Q: A small alanine lies beneath my starting minibinder, on a helix of the target, a GYD domain-containing protein from Acidimicrobiales.

The target is: MPKAVMFGKYSTEAWKGAVEQGATARETQVRALFESLGASLDGFYMLPGGDWDFMLMVDVPGADTLAAVKKAVSPTGAVVAQDTRVIMTAAEFDASGSGSYNAPNG

The 73-residue binder is: SEVEEYVARFRDAILRGDPGGVILVHAQVLKRPSRFARAYARGVERLARREGSEKIEARLQMFRILLEFKESQ

Predicted structure:
């Protein structure tokens, strides 16, 4: 049930395809890929400003799923930069373990 | 055959320079039983040899990575 957010930047060729086919077609393709690997796409967003072109949120079975996607997609050249982060809800953070680090009083 | 239809869709996506289309075909095939997915991979391999295409071979290699991952789950 780990969640990840992935920021990405398209190549010029991938941008031409996204404009021609529409961003909704690109979301459909990305959703199908993650589903084929046992993951679930929670959201796909085009970013009109900043250095990144899109952001997506995905539930994955584990980090090896993220690695498999990276290995499969990176050589295509369609996504020329990415930043992928594991994320947690606030509730998940609160429920995760009790370390020896002196946590602040809530 | 249905396998040949997927190989044709893959080829068409390659020819029009549509990496999203390639990914979609791969994802759809990965949802099929392993026997189907392996037959598809063999069809793409024959296509790569017939056309001498390094681009098709690279996409076949990426598909095999995903298939091997799926089969190990």
């Amino acid at each position: 049930m780990p969640k990840a957010v992935m920021f990405g930047k398209y190549s010029t060729e991938a941008w031409k395809g996204a404009v021609e086919q529409g961003a909704t077609a690109r979301e459909t393709q990305v959703r199908a890929l993650f589903e084929s690997l046992g993951a679930s796409l929670d959201g796909f967003y085009m970013l009109p400003g900043g250095d990144w072109d899109f952001m997506l949120m995905v539930d994955v079975p584990g980090a090896d799923t993220l690695a498999a996607v990276k290995k499969a997609v990176s050589p295509t050249g369609a996504v020329v930069a990415q930043d992928t982060r594991v994320i947690m809800t606030a509730a998940e953070f609160d429920a995760s373990g009790s370390g020896s680090y002196n946590a602040p009083n809530g | 055959s249905e396998v040949e239809e997927y190989v044709a869709r893959f080829r068409d996506a390659i020819l029009r320079g549509d990496p999203g289309g390639v990914i979609l075909v791969h994802a759809q095939v990965l949802k099929r039983p392993s026997r189907f997915a392996r037959a598809y991979a063999r069809g793409v391999e024959r296509l790569a040899r017939r056309e001498g295409s390094e681009k098709i071979e690279a996409r076949l290699q990426m598909f095999r990575i995903l298939l091997e991952f799926k089969e190990s789950q």

How do they meet?

A: All structures and binding effects here are computed predictions, not laboratory measurements. That alanine is target A72. The binder's fourth helix covers it and its surroundings with R59, M62, I65, L66 and F69, while its second helix lies along target Q29, A32, L33 and S36.

Q: Is a candidate with I to Q at position 23, L to F at 24 and R to V at 59 going to bind worse?

A: Yes, far worse, by prediction. In the parent, meaning the best design so far, these positions touch target L33, Q29 and T76, respectively. The candidate has no reliable placement, so its contacts are unknown. Polar glutamine may suit L33 poorly.

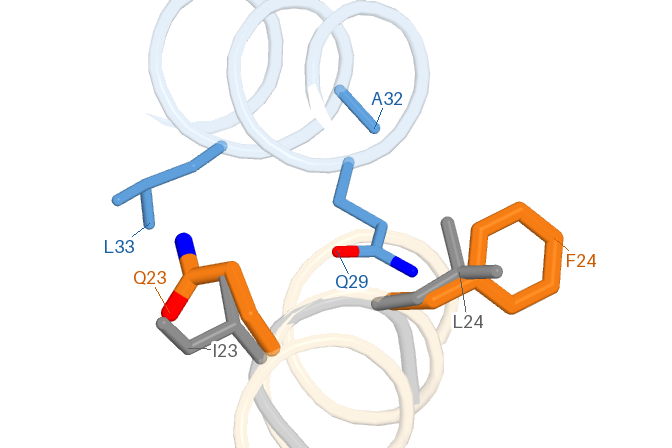
I to Q at 23 and L to F at 24, overlaid on the parent's pose, with old side chains gray, new ones orange and target Q29, A32 and L33 blue. Dashes in these pictures mark polar contacts in a single prediction; a bond that most other predictions lack is treated as absent in the text.

Q: How's binding affected by L to M at position 30, M to L at 62 and F to L at 69?

A: Very negatively, in the model, with no dependable pose. The parent's L30 meets target S36, M62 covers A72, P75 and T76, and F69 spans L37, D64, T65 and A68. All the replacements are hydrophobic, so shape probably matters too.

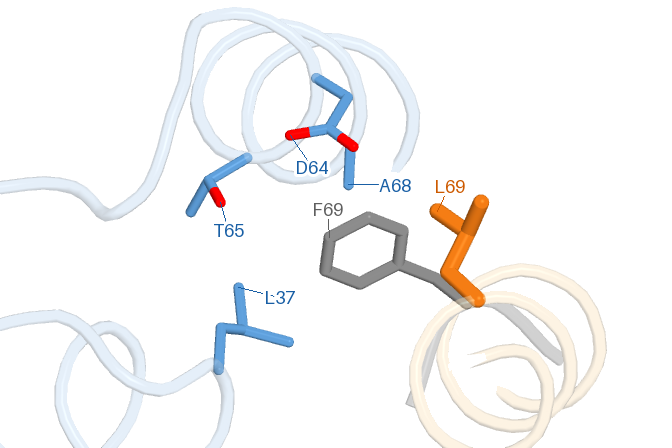
F to L at 69, overlaid on the parent's pose, beside target L37, D64, T65 and A68.

Q: Any binding penalty from R to E at position 59, M to Y at 62 and Q to A at 73?

A: Yes, a large predicted penalty, and the docking becomes uncertain. Binder Q73 only grazes target D64, so likelier causes are the charge reversal beside T76 or a bulky ring against A72.

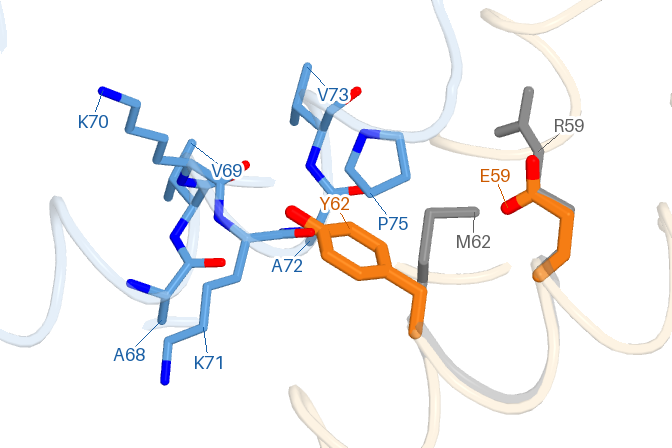
M to Y at 62 and R to E at 59, overlaid on the parent's pose, near target K71, A72 and P75.

Q: Take M to I at position 62, L to Y at 66 and F to Y at 69. Is the effect on affinity positive, negative or null?

A: Strongly negative, as computed, without a settled pose. Binder L66 and F69 both rest on target L37 and A68, where added hydroxyls might be buried without partners.

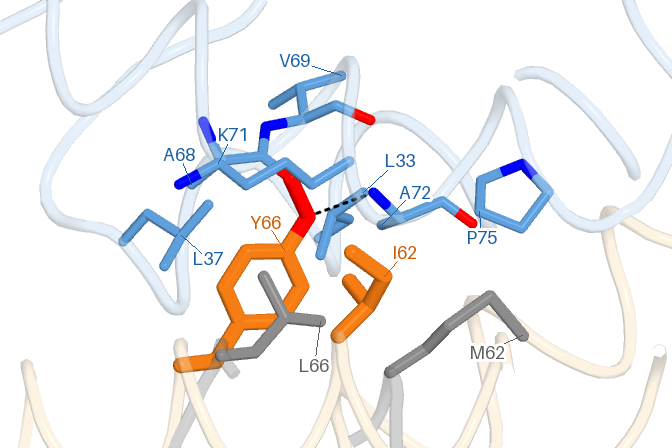
L to Y at 66 and M to I at 62, near target L33, L37 and A72.

Q: Does R to I at position 59 reduce affinity?

A: Yes, predicted affinity decreases. Arginine leans on target T76, whereas the isoleucine candidate cannot be placed reliably. A short, branched side chain may lack the reach.

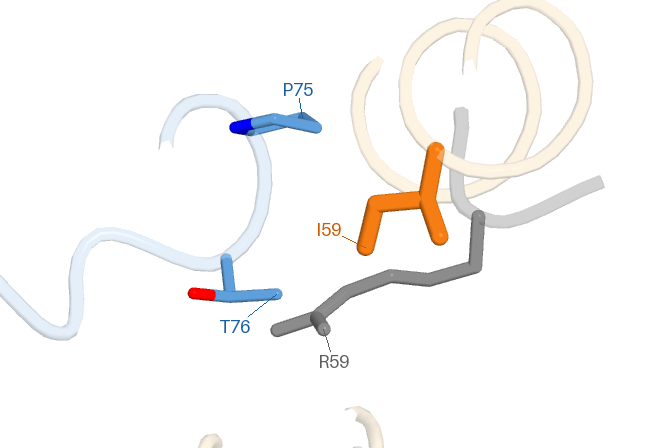
R to I at 59, beside target P75 and T76.

Q: Would K to M at position 31, R to Y at 59 and L to F at 66 be a gain or a loss?

A: A predicted gain, and this becomes the parent. M31 keeps target S36 but gives up lysine's salt bridge to E35, and Y59 keeps T76. F66 retains target L37 and A72 while trading A68 for L33 and V69. Elsewhere, binder P19 reaches target A14, M62 reaches V73, and K55 forms a salt bridge with E13. The F66 ring plausibly fills the hydrophobic space between target helices better, though no mutation can be credited alone.

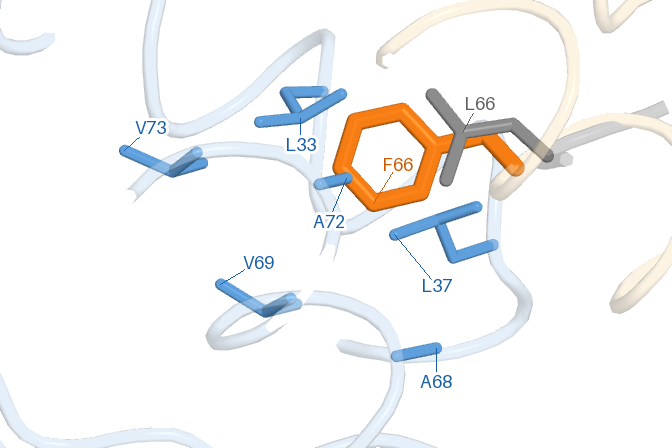
L to F at 66, among target L33, L37, V69 and A72.

Q: Is a candidate with Q to V at position 61, M to V at 62 and F to Y at 66 going to bind worse?

A: Yes, the model rates it far worse and finds no convincing fit. Binder Q61 hardly meets target P75. More probably, valine falls short of M62's contacts with target A72, V73 and T76, or the hydroxyl disturbs F66's nonpolar surroundings.

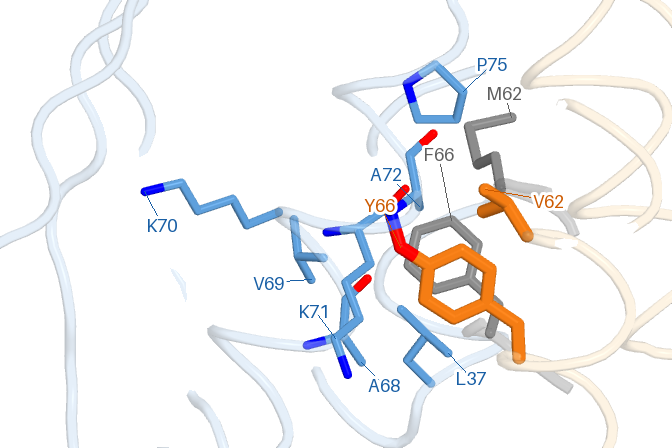
F to Y at 66 and M to V at 62, near target L37, V69 and A72.

Q: How's binding affected by A to H at position 27, M to F at 62 and Q to D at 73?

A: Very negatively, by prediction, leaving the complex unresolved. Rings might crowd target A32 and A72, where binder A27 and M62 sit, and aspartate could repel target D64, which Q73 brushes.

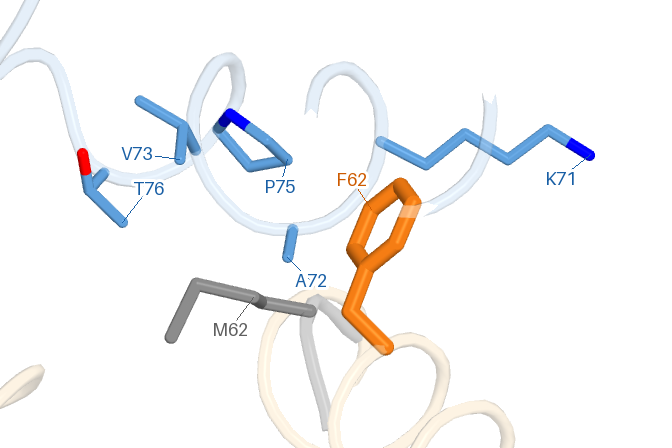
M to F at 62, beside target A72, V73 and T76.

Q: Any penalty from A to K at position 27, M to E at 62 and F to V at 69?

A: Yes, a heavy computed penalty, with no trustworthy placement. Charges probably suit the nonpolar contacts at target A32 and A72 badly, and valine may cover less of D64, T65 and A68 than the ring does.

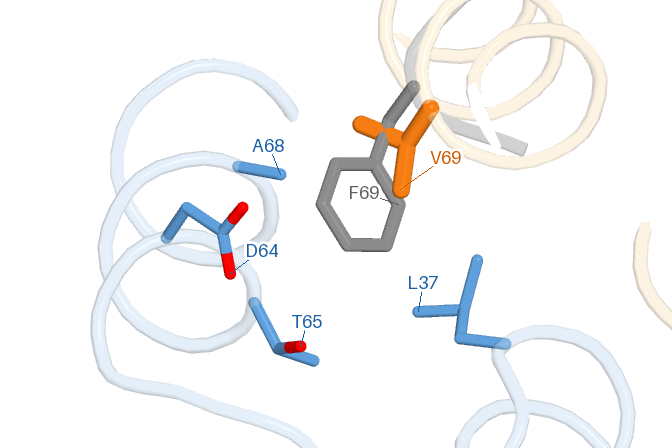
F to V at 69, overlaid on the parent's pose, near target D64, T65 and A68.

Q: Is the effect of S to P at position 34 positive, negative or null?

A: Positive in the model, so P34 is carried forward. Neither residue holds a target contact, so contacts don't explain it. Proline may stiffen this part of the binder's third helix.

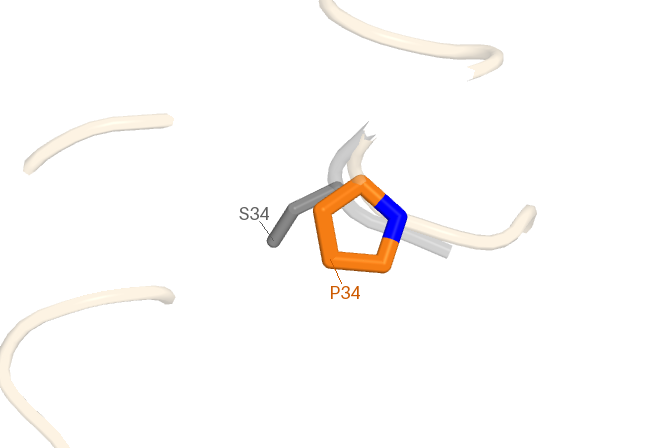
S to P at 34, with no target residue close enough to draw.

Q: Do G to E at position 17, D to Y at 18 and M to L at 62 reduce affinity?

A: Yes, expected affinity falls sharply, and the pose is doubtful. Binder G17 skims target E13, which glutamate could repel. D18's hydrogen bond to target Q21 and M62's fit around A72 may also suffer.

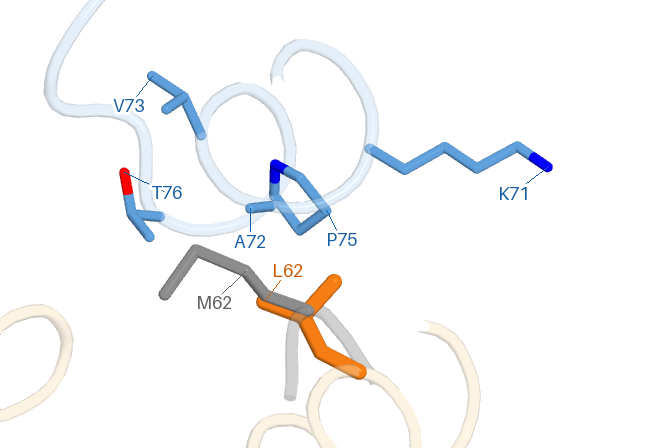
M to L at 62, near target A72, V73 and T76.

Q: Would K to E at position 55 be a gain or a loss?

A: A large predicted loss. Lysine's salt bridge to target E13 disappears, and glutamate finds no lasting contact instead. This single mutation suggests that complementary charge matters here.

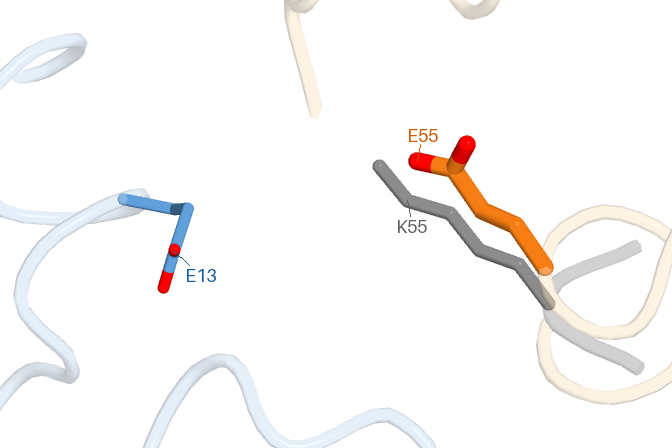
K to E at 55, beside target E13.

Q: Is a candidate with D to S at position 18, M to H at 31 and F to I at 69 going to bind worse?

A: Yes, far worse as modelled, with no clear docking. The parent's hydrogen bond to target Q21, contact with S36 and ring against A68 are all at stake, and their effects can't be separated.

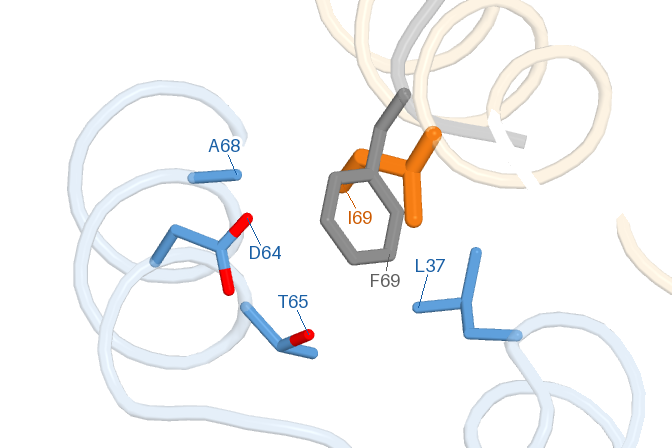
F to I at 69, near target L37, D64, T65 and A68.

Q: How's binding affected by Y to F at position 40?

A: Negatively, by prediction. Neither ring, on the binder's third helix, consistently touches the target, so the interface offers no explanation.

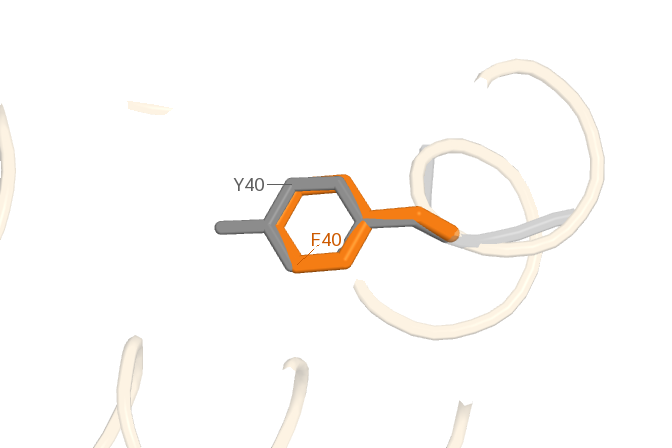
Y to F at 40, with no target residue within drawing range.

Q: Any penalty from Y to L at position 59?

A: Yes, a large one in the model. Tyrosine lies against target T76, while leucine leaves the binder without a secure pose. As with isoleucine, hydrophobicity without reach seems insufficient.

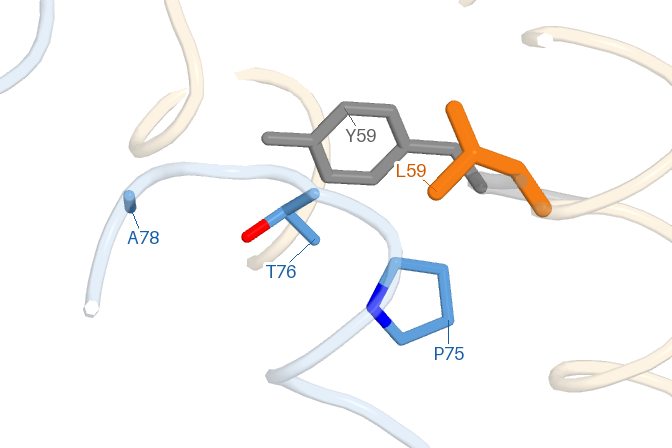
Y to L at 59, beside target P75, T76 and A78.

Q: Is the effect of G to K at position 17, D to V at 18 and Y to Q at 59 positive, negative or null?

A: Strongly negative, as computed, and no placement is credible. Lysine might suit nearby target E13, but valine's side chain cannot hydrogen-bond to Q21, and glutamine offers T76 less surface.

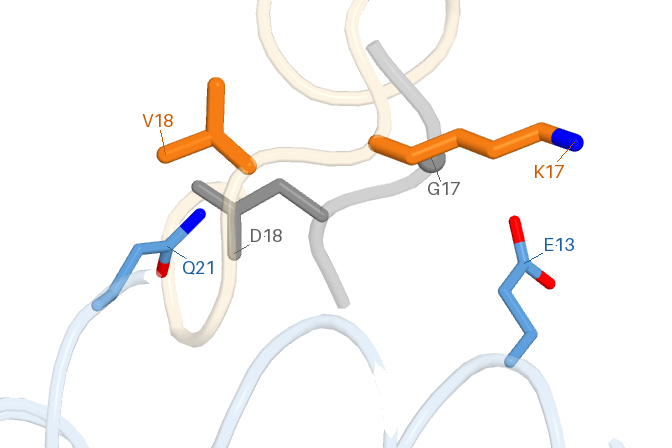
D to V at 18 and G to K at 17, overlaid on the parent's pose, near target E13 and Q21.

Q: Do D to E at position 18, K to L at 55 and F to Y at 66 reduce affinity?

A: Yes, predicted affinity drops steeply, with the arrangement uncertain. Leucine cannot keep the salt bridge to target E13, longer glutamate may misalign with Q21, and tyrosine may again bury a hydroxyl near V69.

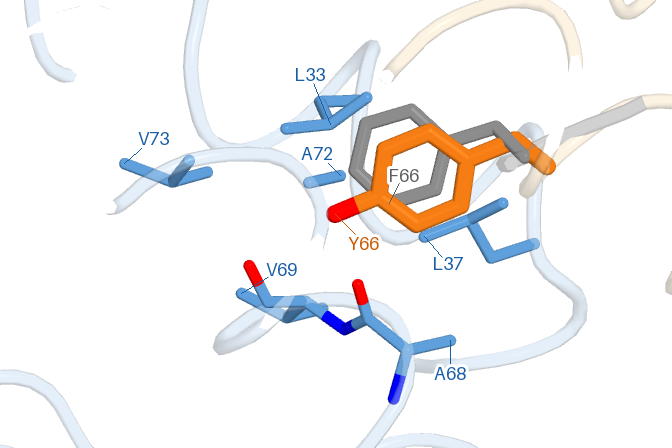
F to Y at 66, overlaid on the parent's pose, among target L33, L37, V69 and A72.

Q: Would P to L at position 19, Y to F at 40 and R to E at 46 be a gain or a loss?

A: A predicted gain, and all three are kept. L19 retains target A78 and exchanges A14 for Y10 and R26, while binder I23 picks up target V30. Positions 40 and 46 make no stable target contact before or after. Since F40 alone fares worse, leucine's extra reach is the likeliest cause, though it isn't isolated.

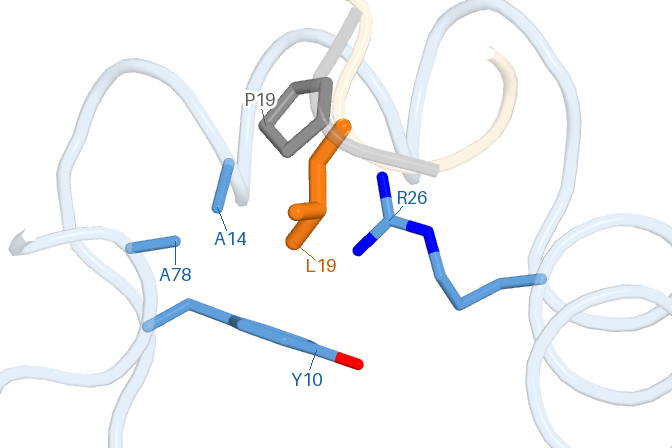
P to L at 19, among target Y10, A14, R26 and A78.

Q: Which design comes out best?

A: That candidate, predicted to bind far better than the start, carries L19, M31, P34, F40, E46, Y59 and F66: SEVEEYVARFRDAILRGDLGGVILVHAQVLMRPPRFARAFARGVEELARREGSEKIEAYLQMFRIFLEFKESQ

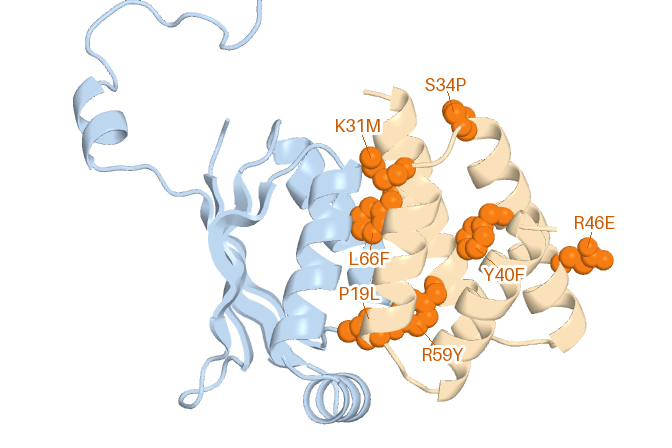
The final complex, with the target pale blue, the binder pale orange and side chains that differ from the start as orange spheres.

Q: What does this target want from a binder?

A: The predictions favor a closely fitted hydrophobic centre: binder F66 against target L33, L37, V69 and A72, flexible M62 over A72, V73 and T76, I65 on K71 and A72, and aromatic F69 on D64, T65 and A68. Alongside, binder I23, small A27, L30 and M31 follow the target helix from Q29 to S36. At the edges, they favor a large side chain like Y59 on target T76, leucine at 19 toward Y10, positive K55 opposite E13, and hydrogen bonds from D18 to target Q21 and from binder K70 to the S36 backbone.

They disfavor glutamate at 55 and branched aliphatic residues at 59. Tyrosine at 66 and every replacement of D18, A27, M62 or F69 also fare badly, but always alongside other mutations, so those warnings are less certain.